The target is a Rap1a immunity protein domain-containing protein from Rhodobacterales.

Target sequence: MAVTGLAICPQVSLAEGFTGKDFSAWPVESQDSFIQTSVTMAGVVLTQLQPEKSTCIDKWYIGEGRRAERDAYIRETIIAYSNFHPSGTLLAILVEACGSLK

Starting nanobody, numbered sequentially like the target: QVQLQESGGGSVQAGGSLRLSCVASGSNFIIIYADWYRQAPGKQRELVAGITGRGRTNYGDFVKGRFTISRDNAKNTVYLQMDSLKPEDTAVYYCAALIMEEGYGVTEYWGHGTQVTVSS

Here is the predicted structure of the unmutated complex.
């Protein structure tokens, strides 16, 4: 029996099993760190690729002192989408705020 | 797994209208963003219209108010209403969507395309 081997460049997906339910069980400080780091990373990636979207994210997240409000909204939404990956839920929030990020 | 299926293409005379539909099917998913693209023979694929989950839209410059993108979240369907069609609108139209799936991350899916032909 001939087995055709795929060259293993594994299809790396976001960690299966990490969900809004898992996130909801974290201490609030860990939840805050995840949100801050994730929004920061999105902005950093976009600075070279789509600087206007990076600017939009920064204004949406931090602008006019709204950081605490945005953190609360993101946290509540991730928890509400308890079966979805928190990074996907966060991306959906940013896309809604700033349009397509591609 | 999610699949996108376009429908509503066909042939019309210039000045006519068509409505394209893109139905997403699968279990436990959310459409984060959806697009219509088109590609005519010998040309680059170009964005026609896009829409977010809550309805924020954008359009390619050539659209000039003639097309309207919309979505029905209950049916997981995205529409492109095309009015005042011109022969230059002749192309294969593709639906694409950025989709979040339960227990999984975010994936971009593409439909197979639907032919739109506008005769003068």
């Amino acid at each position: 029996m001939a087995v055709t081997g795929l060259a293993i460049c594994p299809q790396v997906s976001l960690a299966e099993g990490f969900t809004g339910k898992d996130f909801s069980a974290w201490p609030v400080e860990s939840q805050d760190s995840f949100i801050q780091t994730s929004v920061t990373m999105a902005g950093v990636v976009l600075t070279q690729l789509q600087p206007e979207k990076s600017t939009c994210i920064d204004k949406w997240y931090i602008g006019e002192g709204r950081r605490a409000e945005r953190d609360a909204y993101i946290r509540e939404t991730i928890i509400a989408y308890s079966n979805f990956h928190p990074s996907g839920t966060l991306l959906a929030i940013l896309v809604e705020a700033c349009g397509s990020l591609k | 797994q999610v699949q996108l299926q376009e429908s509503g293409g066909g042939s019309v005379q210039a000045g006519g209208s068509l409505r394209l539909s893109c139905v997403a099917s699968g279990s436990n998913f959310i459409i984060i963003y959806a697009d219509w693209y088109r590609q005519a023979p010998g040309k680059q694929r170009e964005l026609v219209a896009g829409i977010t989950g809550r309805g924020r839209t954008n359009y390619g410059d050539f659209v000039k108010g003639r097309f309207t993108i919309s979505r029905d979240n209950a049916k997981n369907t995205v529409y492109l209403q095309m009015d005042s069609l011109k022969p230059e609108d002749t192309a294969v139209y593709y639906c694409a969507a950025l989709i979040m799936e339960e227990g999984y991350g975010v994936t971009e899916y593409w439909g197979h395309g639907t032919q739109v032909t506008v005769s003068s």

All structures and binding effects here are computed, and none has been measured.

The E102V+G103L mutant underperforms the starting nanobody in silico. Both CDR3 positions originally hydrogen-bond to the target's N83, E102 while also resting against N83 and F84, and G103 backbone to backbone. V102 keeps the close fit, but both bonds disappear, a plausible source of the decline. The starting design remains the baseline.

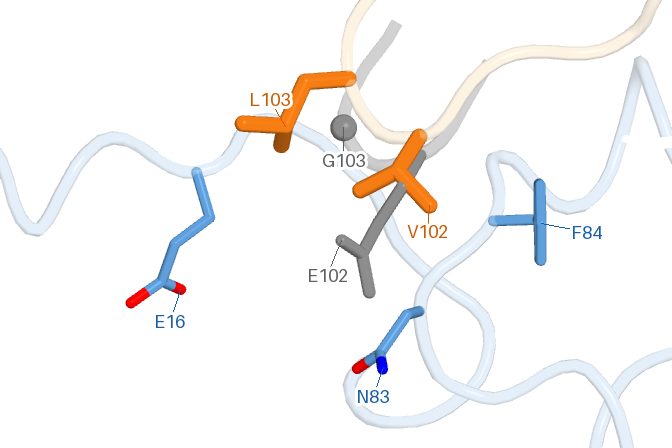
E102V+G103L beside target E16, N83 and F84, with old side chains in gray, new ones in orange and target residues in blue. Here and below, any dashes link polar atoms that lie close in one sampled model; the text counts only contacts that most of the models share.

G53L+R56K leaves predicted affinity about the same and is not kept. In CDR2, L53 preserves the backbone hydrogen bond to target E96. K56 still bonds to the backbone of target A97, although it gives up the arginine's contact with C98 and G99. Retaining these bonds may be why the pair is tolerated.

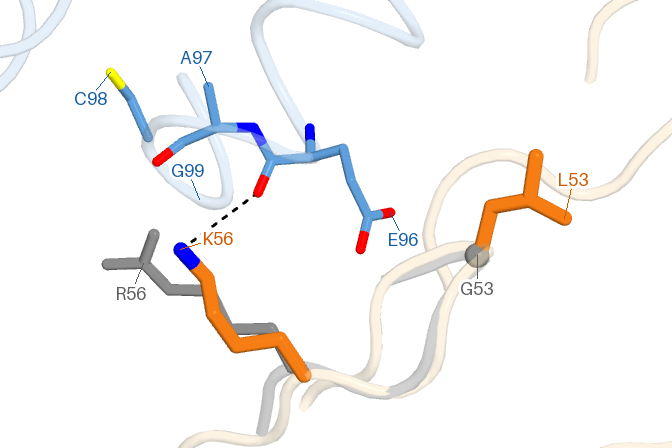
G53L+R56K with target E96, A97, C98 and G99.

Y33F, in CDR1, is computed to be unfavorable. The tyrosine lies against target V95, S100 and K102, while phenylalanine reaches only V95 and S100. The two differ by just a hydroxyl, suggesting that a polar tip is useful near the target's terminal lysine.

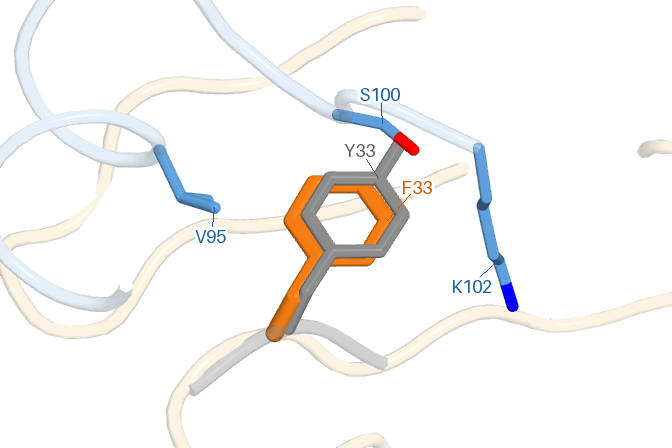
Y33F with target V95, S100 and K102.

With I30D, predicted affinity decreases. The CDR1 isoleucine sits against the aromatic target residues Y81 and F84, whereas aspartate only grazes Y81. A short, charged side chain is probably a poor partner for these rings, and a hydrogen bond gained between binder R54 and target Y73 does not compensate.

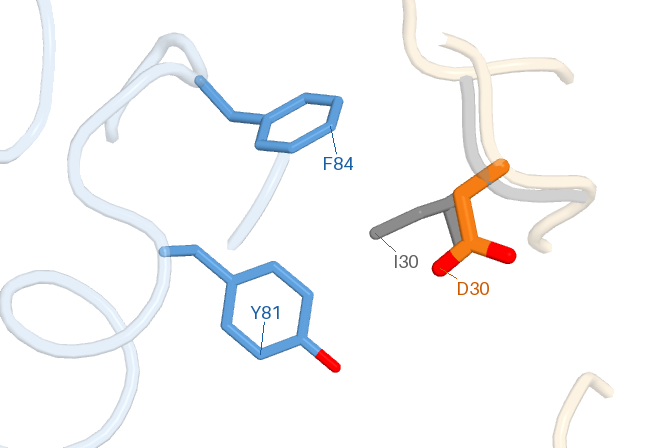
I30D with target Y81 and F84.

E102G+G105A is expected to be a much weaker binder. Glycine at 102 loses the hydrogen bond to target N83 and most contact with N83 and F84, and the backbone bond from binder G103 goes too. Position 105 has no lasting target contact in either form. The visible losses center on 102, but either change could alter the loop's shape.

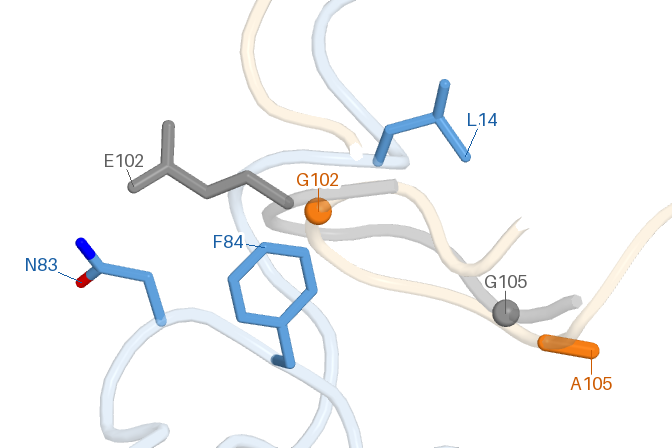
E102G+G105A with target L14, N83 and F84.

Y33L is predicted to be severely damaging. The tyrosine's contacts with target V95, S100 and K102 have no counterpart to inspect, because the mutant cannot be placed reliably. Leucine lacks both the ring and the polar tip, so hydrophobicity alone seems insufficient here.

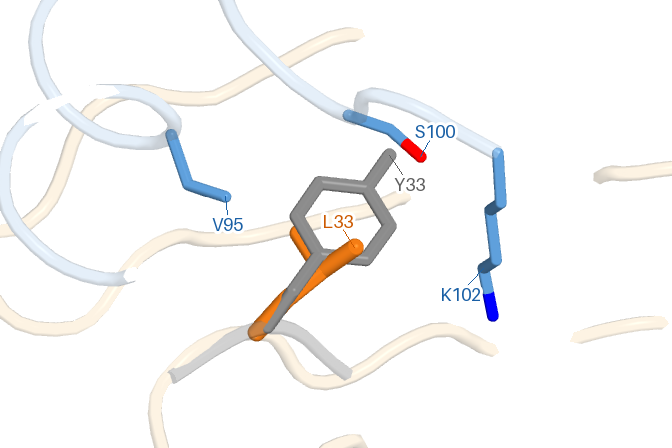
Y33L with target V95, S100 and K102.

R56A underperforms in silico. Arginine hydrogen-bonds to the backbone of target A97 and extends along C98 and G99, while alanine merely brushes E96. Together with the tolerated lysine-containing mutant, this suggests that position 56 needs a long hydrogen-bond donor to reach the end of the target helix.

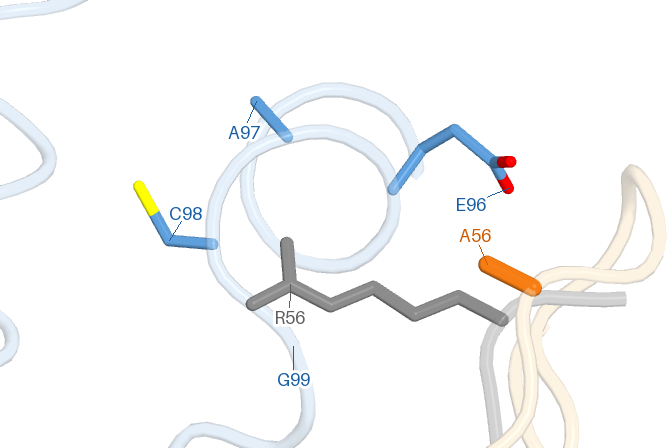
R56A with target E96, A97, C98 and G99.

Predicted affinity decreases with I32S. The CDR1 isoleucine covers A92 and V95, a nonpolar patch on the target helix, and serine retains only a faint contact with A92. The small polar residue probably leaves that patch poorly buried.

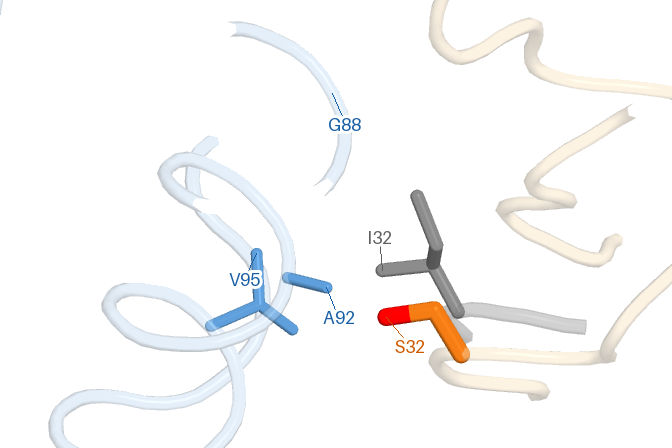
I32S with target G88, A92 and V95.

I30V+R54P is computed to be strongly unfavorable. In the baseline, I30 meets target Y81 and F84, and R54 makes a backbone hydrogen bond to target E96. The mutant has no dependable binding geometry. Proline lacks an amide hydrogen and could disrupt CDR2, but the smaller valine may also contribute.

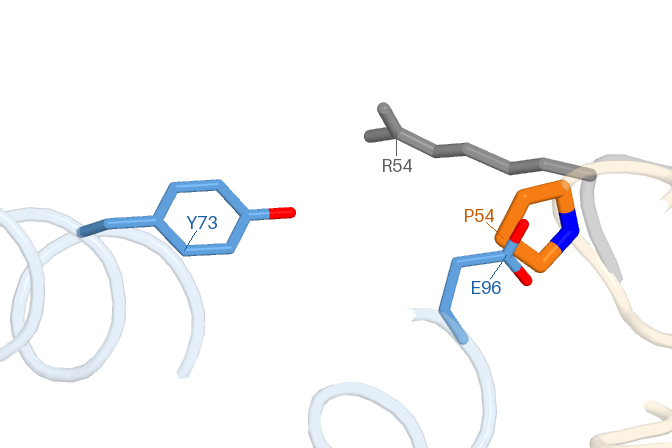
R54P, overlaid on the earlier design's pose, with target Y73 and E96.

Y33E outperforms the baseline in silico. Glutamate keeps the tyrosine's contacts with target V95, S100 and K102 and adds a hydrogen bond to S100. Its negative charge may also suit the nearby lysine. A preference for a polar end would account for the phenylalanine and leucine results as well. This mutant becomes the baseline.

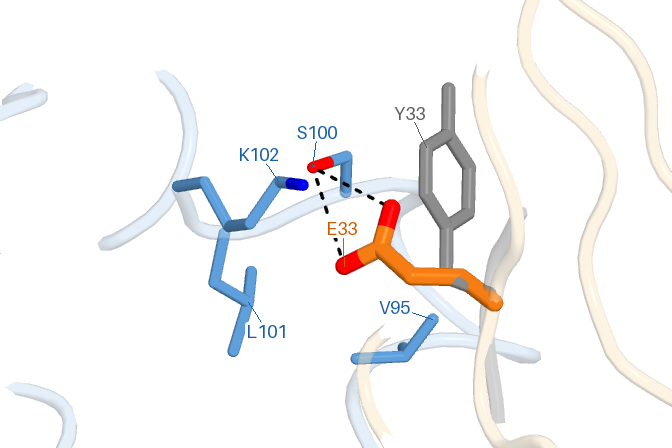
Y33E with target V95, S100, L101 and K102.

R54K+G103Y is predicted to be advantageous. K54 holds target E96 as arginine did, although the hydrogen bond to target Y73 in the Y33E baseline is absent. Y103 preserves glycine's backbone bond to target N83, adds another hydrogen bond to it and settles against T19 and N83. These additions offer a likely explanation, though neither change is tested alone. Both join Y33E in the baseline.

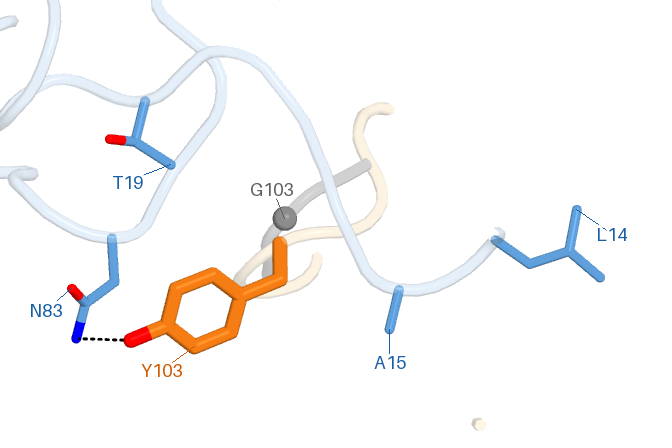
G103Y with target L14, A15, T19 and N83.

Y104E+E108W is predicted to be tolerated, with no clear gain, and is not adopted. Position 104 in CDR3 trades a glancing contact with target A15 for one with H85. W108 replaces a salt bridge to target K102 with simple contact. New contacts from binder L98 and V106 to target L91 and G88, respectively, may offset that loss.

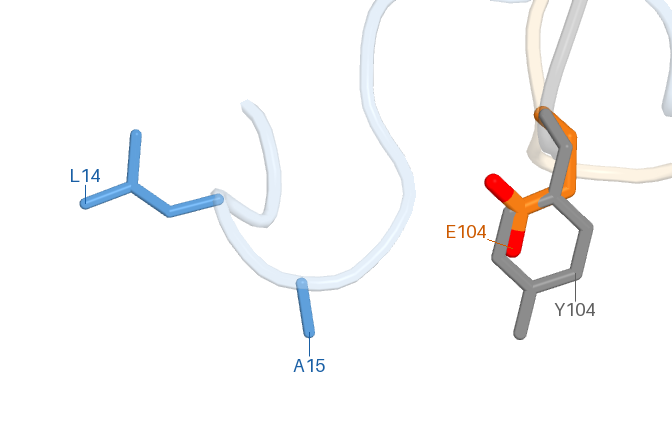
Y104E with target L14 and A15.

For E102H+E108W, predicted affinity decreases sharply. Histidine still touches target N83 but loses the hydrogen bond to it and the contact with F84. Binder Y103 also loses its added bond to N83, and W108 again removes the salt bridge to target K102. Since W108 is tolerated alongside E104, suspicion falls on histidine, without proof.

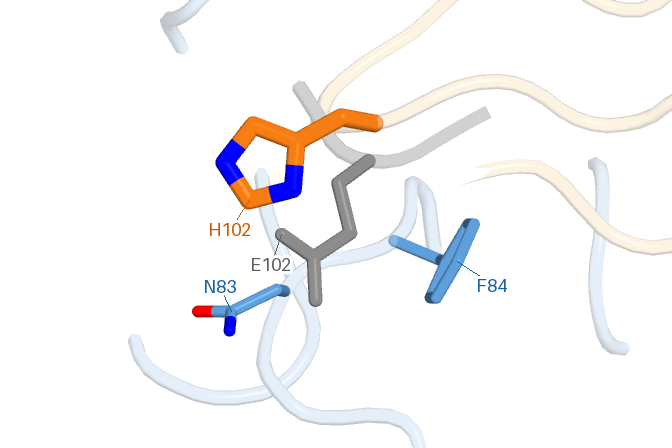
E102H with target N83 and F84.

E33F+R56F underperforms by a wide margin in silico. F33 touches target V95 and K102 but cannot supply the hydrogen bond to S100. F56 reaches only target G99, losing the bond to A97 and the contact with C98. Both positions give up polar groups, and either could drive the drop.

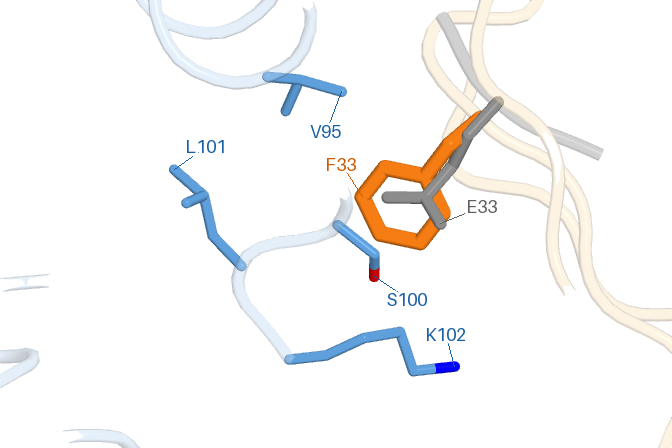
E33F with target V95, S100, L101 and K102.

E33L is expected to bind far more weakly. It removes the glutamate that bonds to target S100 and lies beside K102, and no reliable complex emerges. Leucine at 33 thus fares badly in both backgrounds, consistent with a need for polarity.

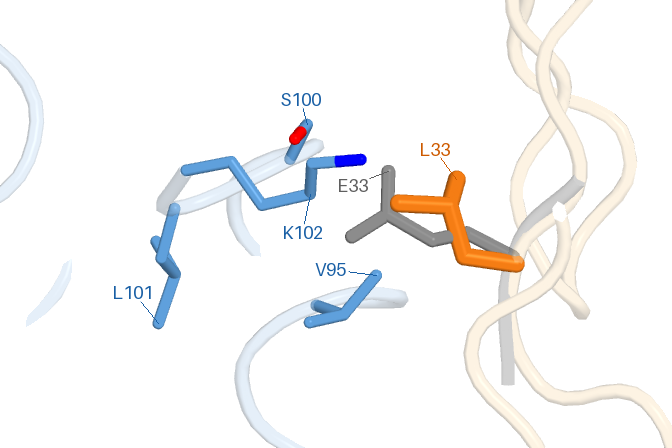
E33L, overlaid on the earlier design's pose, with target V95, S100, L101 and K102.

R56F+Y103M is predicted to be highly damaging. F56 again touches only target G99, and binder T52, G53 and K54 all lose their hydrogen bonds to target E96. M103 keeps the backbone bond to target N83 but none of tyrosine's other contacts. With both CDR2 and CDR3 affected, the cost cannot be assigned to one change.

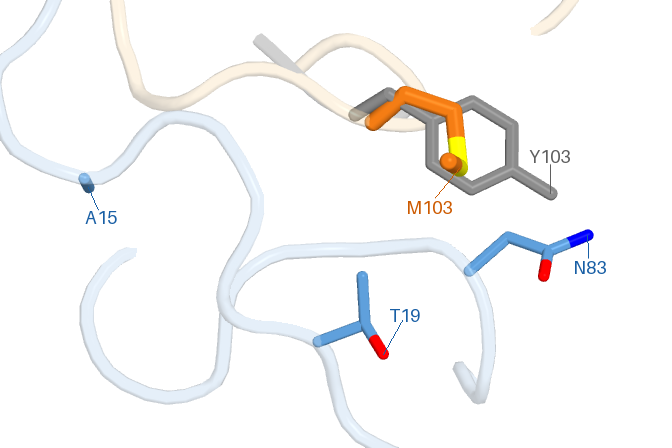
Y103M with target A15, T19 and N83.

K54S+Y103F is computed to be unfavorable. Serine keeps the backbone bond to target E96 and adds another hydrogen bond, but loses lysine's close contact and positive charge. F103 retains the backbone bond to target N83, loses the additional one and shifts from T19 toward E16. The missing charge, the missing hydroxyl or both may matter.

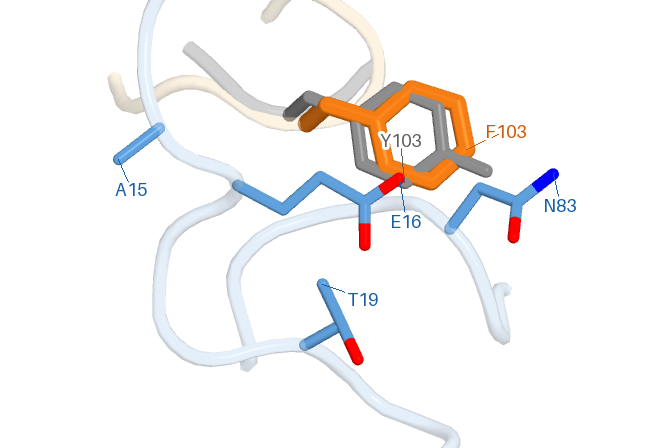
Y103F with target A15, E16, T19 and N83.

I30Y+Y104E is expected to be a stronger binder than the baseline. Tyrosine exchanges isoleucine's firm contact with target Y81 and F84 for light touches on Y81, F84, A92 and E96. Position 104 again moves from skimming target A15 to skimming H85. These contacts do not explain the gain, and neither change is isolated. Both are kept.

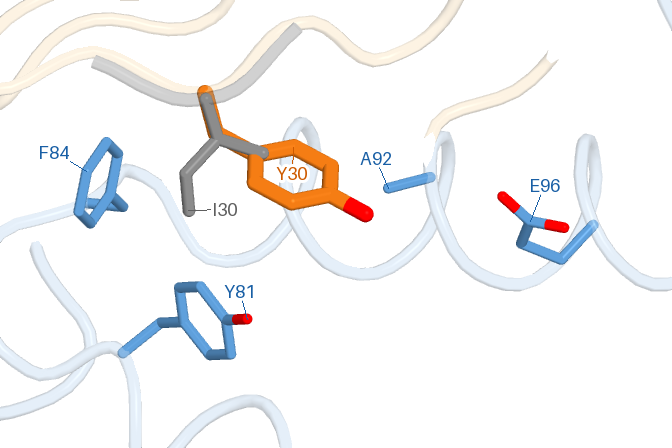
I30Y with target Y81, F84, A92 and E96.

The best design overall carries I30Y+Y33E+R54K+G103Y+Y104E. It far outperforms the starting nanobody in silico, and its interface is predicted with confidence.

Final sequence: QVQLQESGGGSVQAGGSLRLSCVASGSNFYIIEADWYRQAPGKQRELVAGITGKGRTNYGDFVKGRFTISRDNAKNTVYLQMDSLKPEDTAVYYCAALIMEEYEGVTEYWGHGTQVTVSS

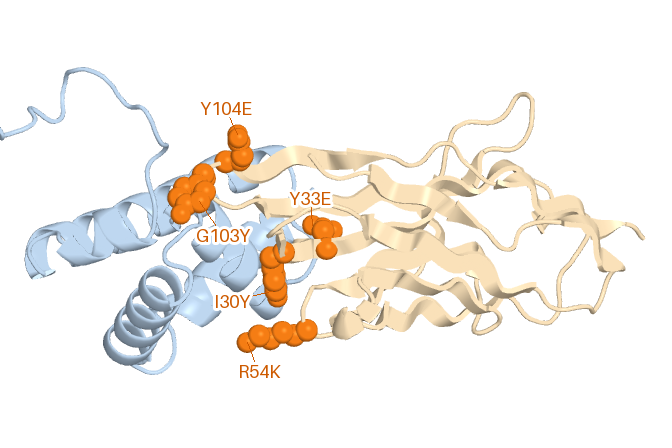
The final complex, with the target in pale blue, the binder in pale orange and side chains that differ from the start as orange spheres.

Around the target's C-terminus, the predictions favor polar partners. Glutamate is the best residue tried at binder position 33, bonding to target S100, while binder D35 and E108 form salt bridges with target K102. The bridge from 108 appears replaceable in at least one combination. In CDR2, T52, G53 and K54 hydrogen-bond to target E96, and position 56 appears to need a long donor, such as arginine or lysine, for the backbone of target A97.

Along the target helix, the predictions favor nonpolar cover: binder I32 over A92 and V95, with the unvaried M100 against G88, T89 and the neighboring Y81 and F84, and V106 against L91. At the target's N83 loop, they favor glutamate at binder position 102, which stays against N83 and F84 although its hydrogen bond is absent from the final model, and tyrosine at 103, which offers both a ring and hydrogen bonds. Y30 and E104 are favored as a pair, for reasons that remain unclear.

The predictions argue against leucine or phenylalanine at binder position 33, aspartate at 30, serine at 32 and alanine at 56. Proline at 54, phenylalanine at 56 and replacements of binder E102 also warrant caution, although each is seen only alongside another change.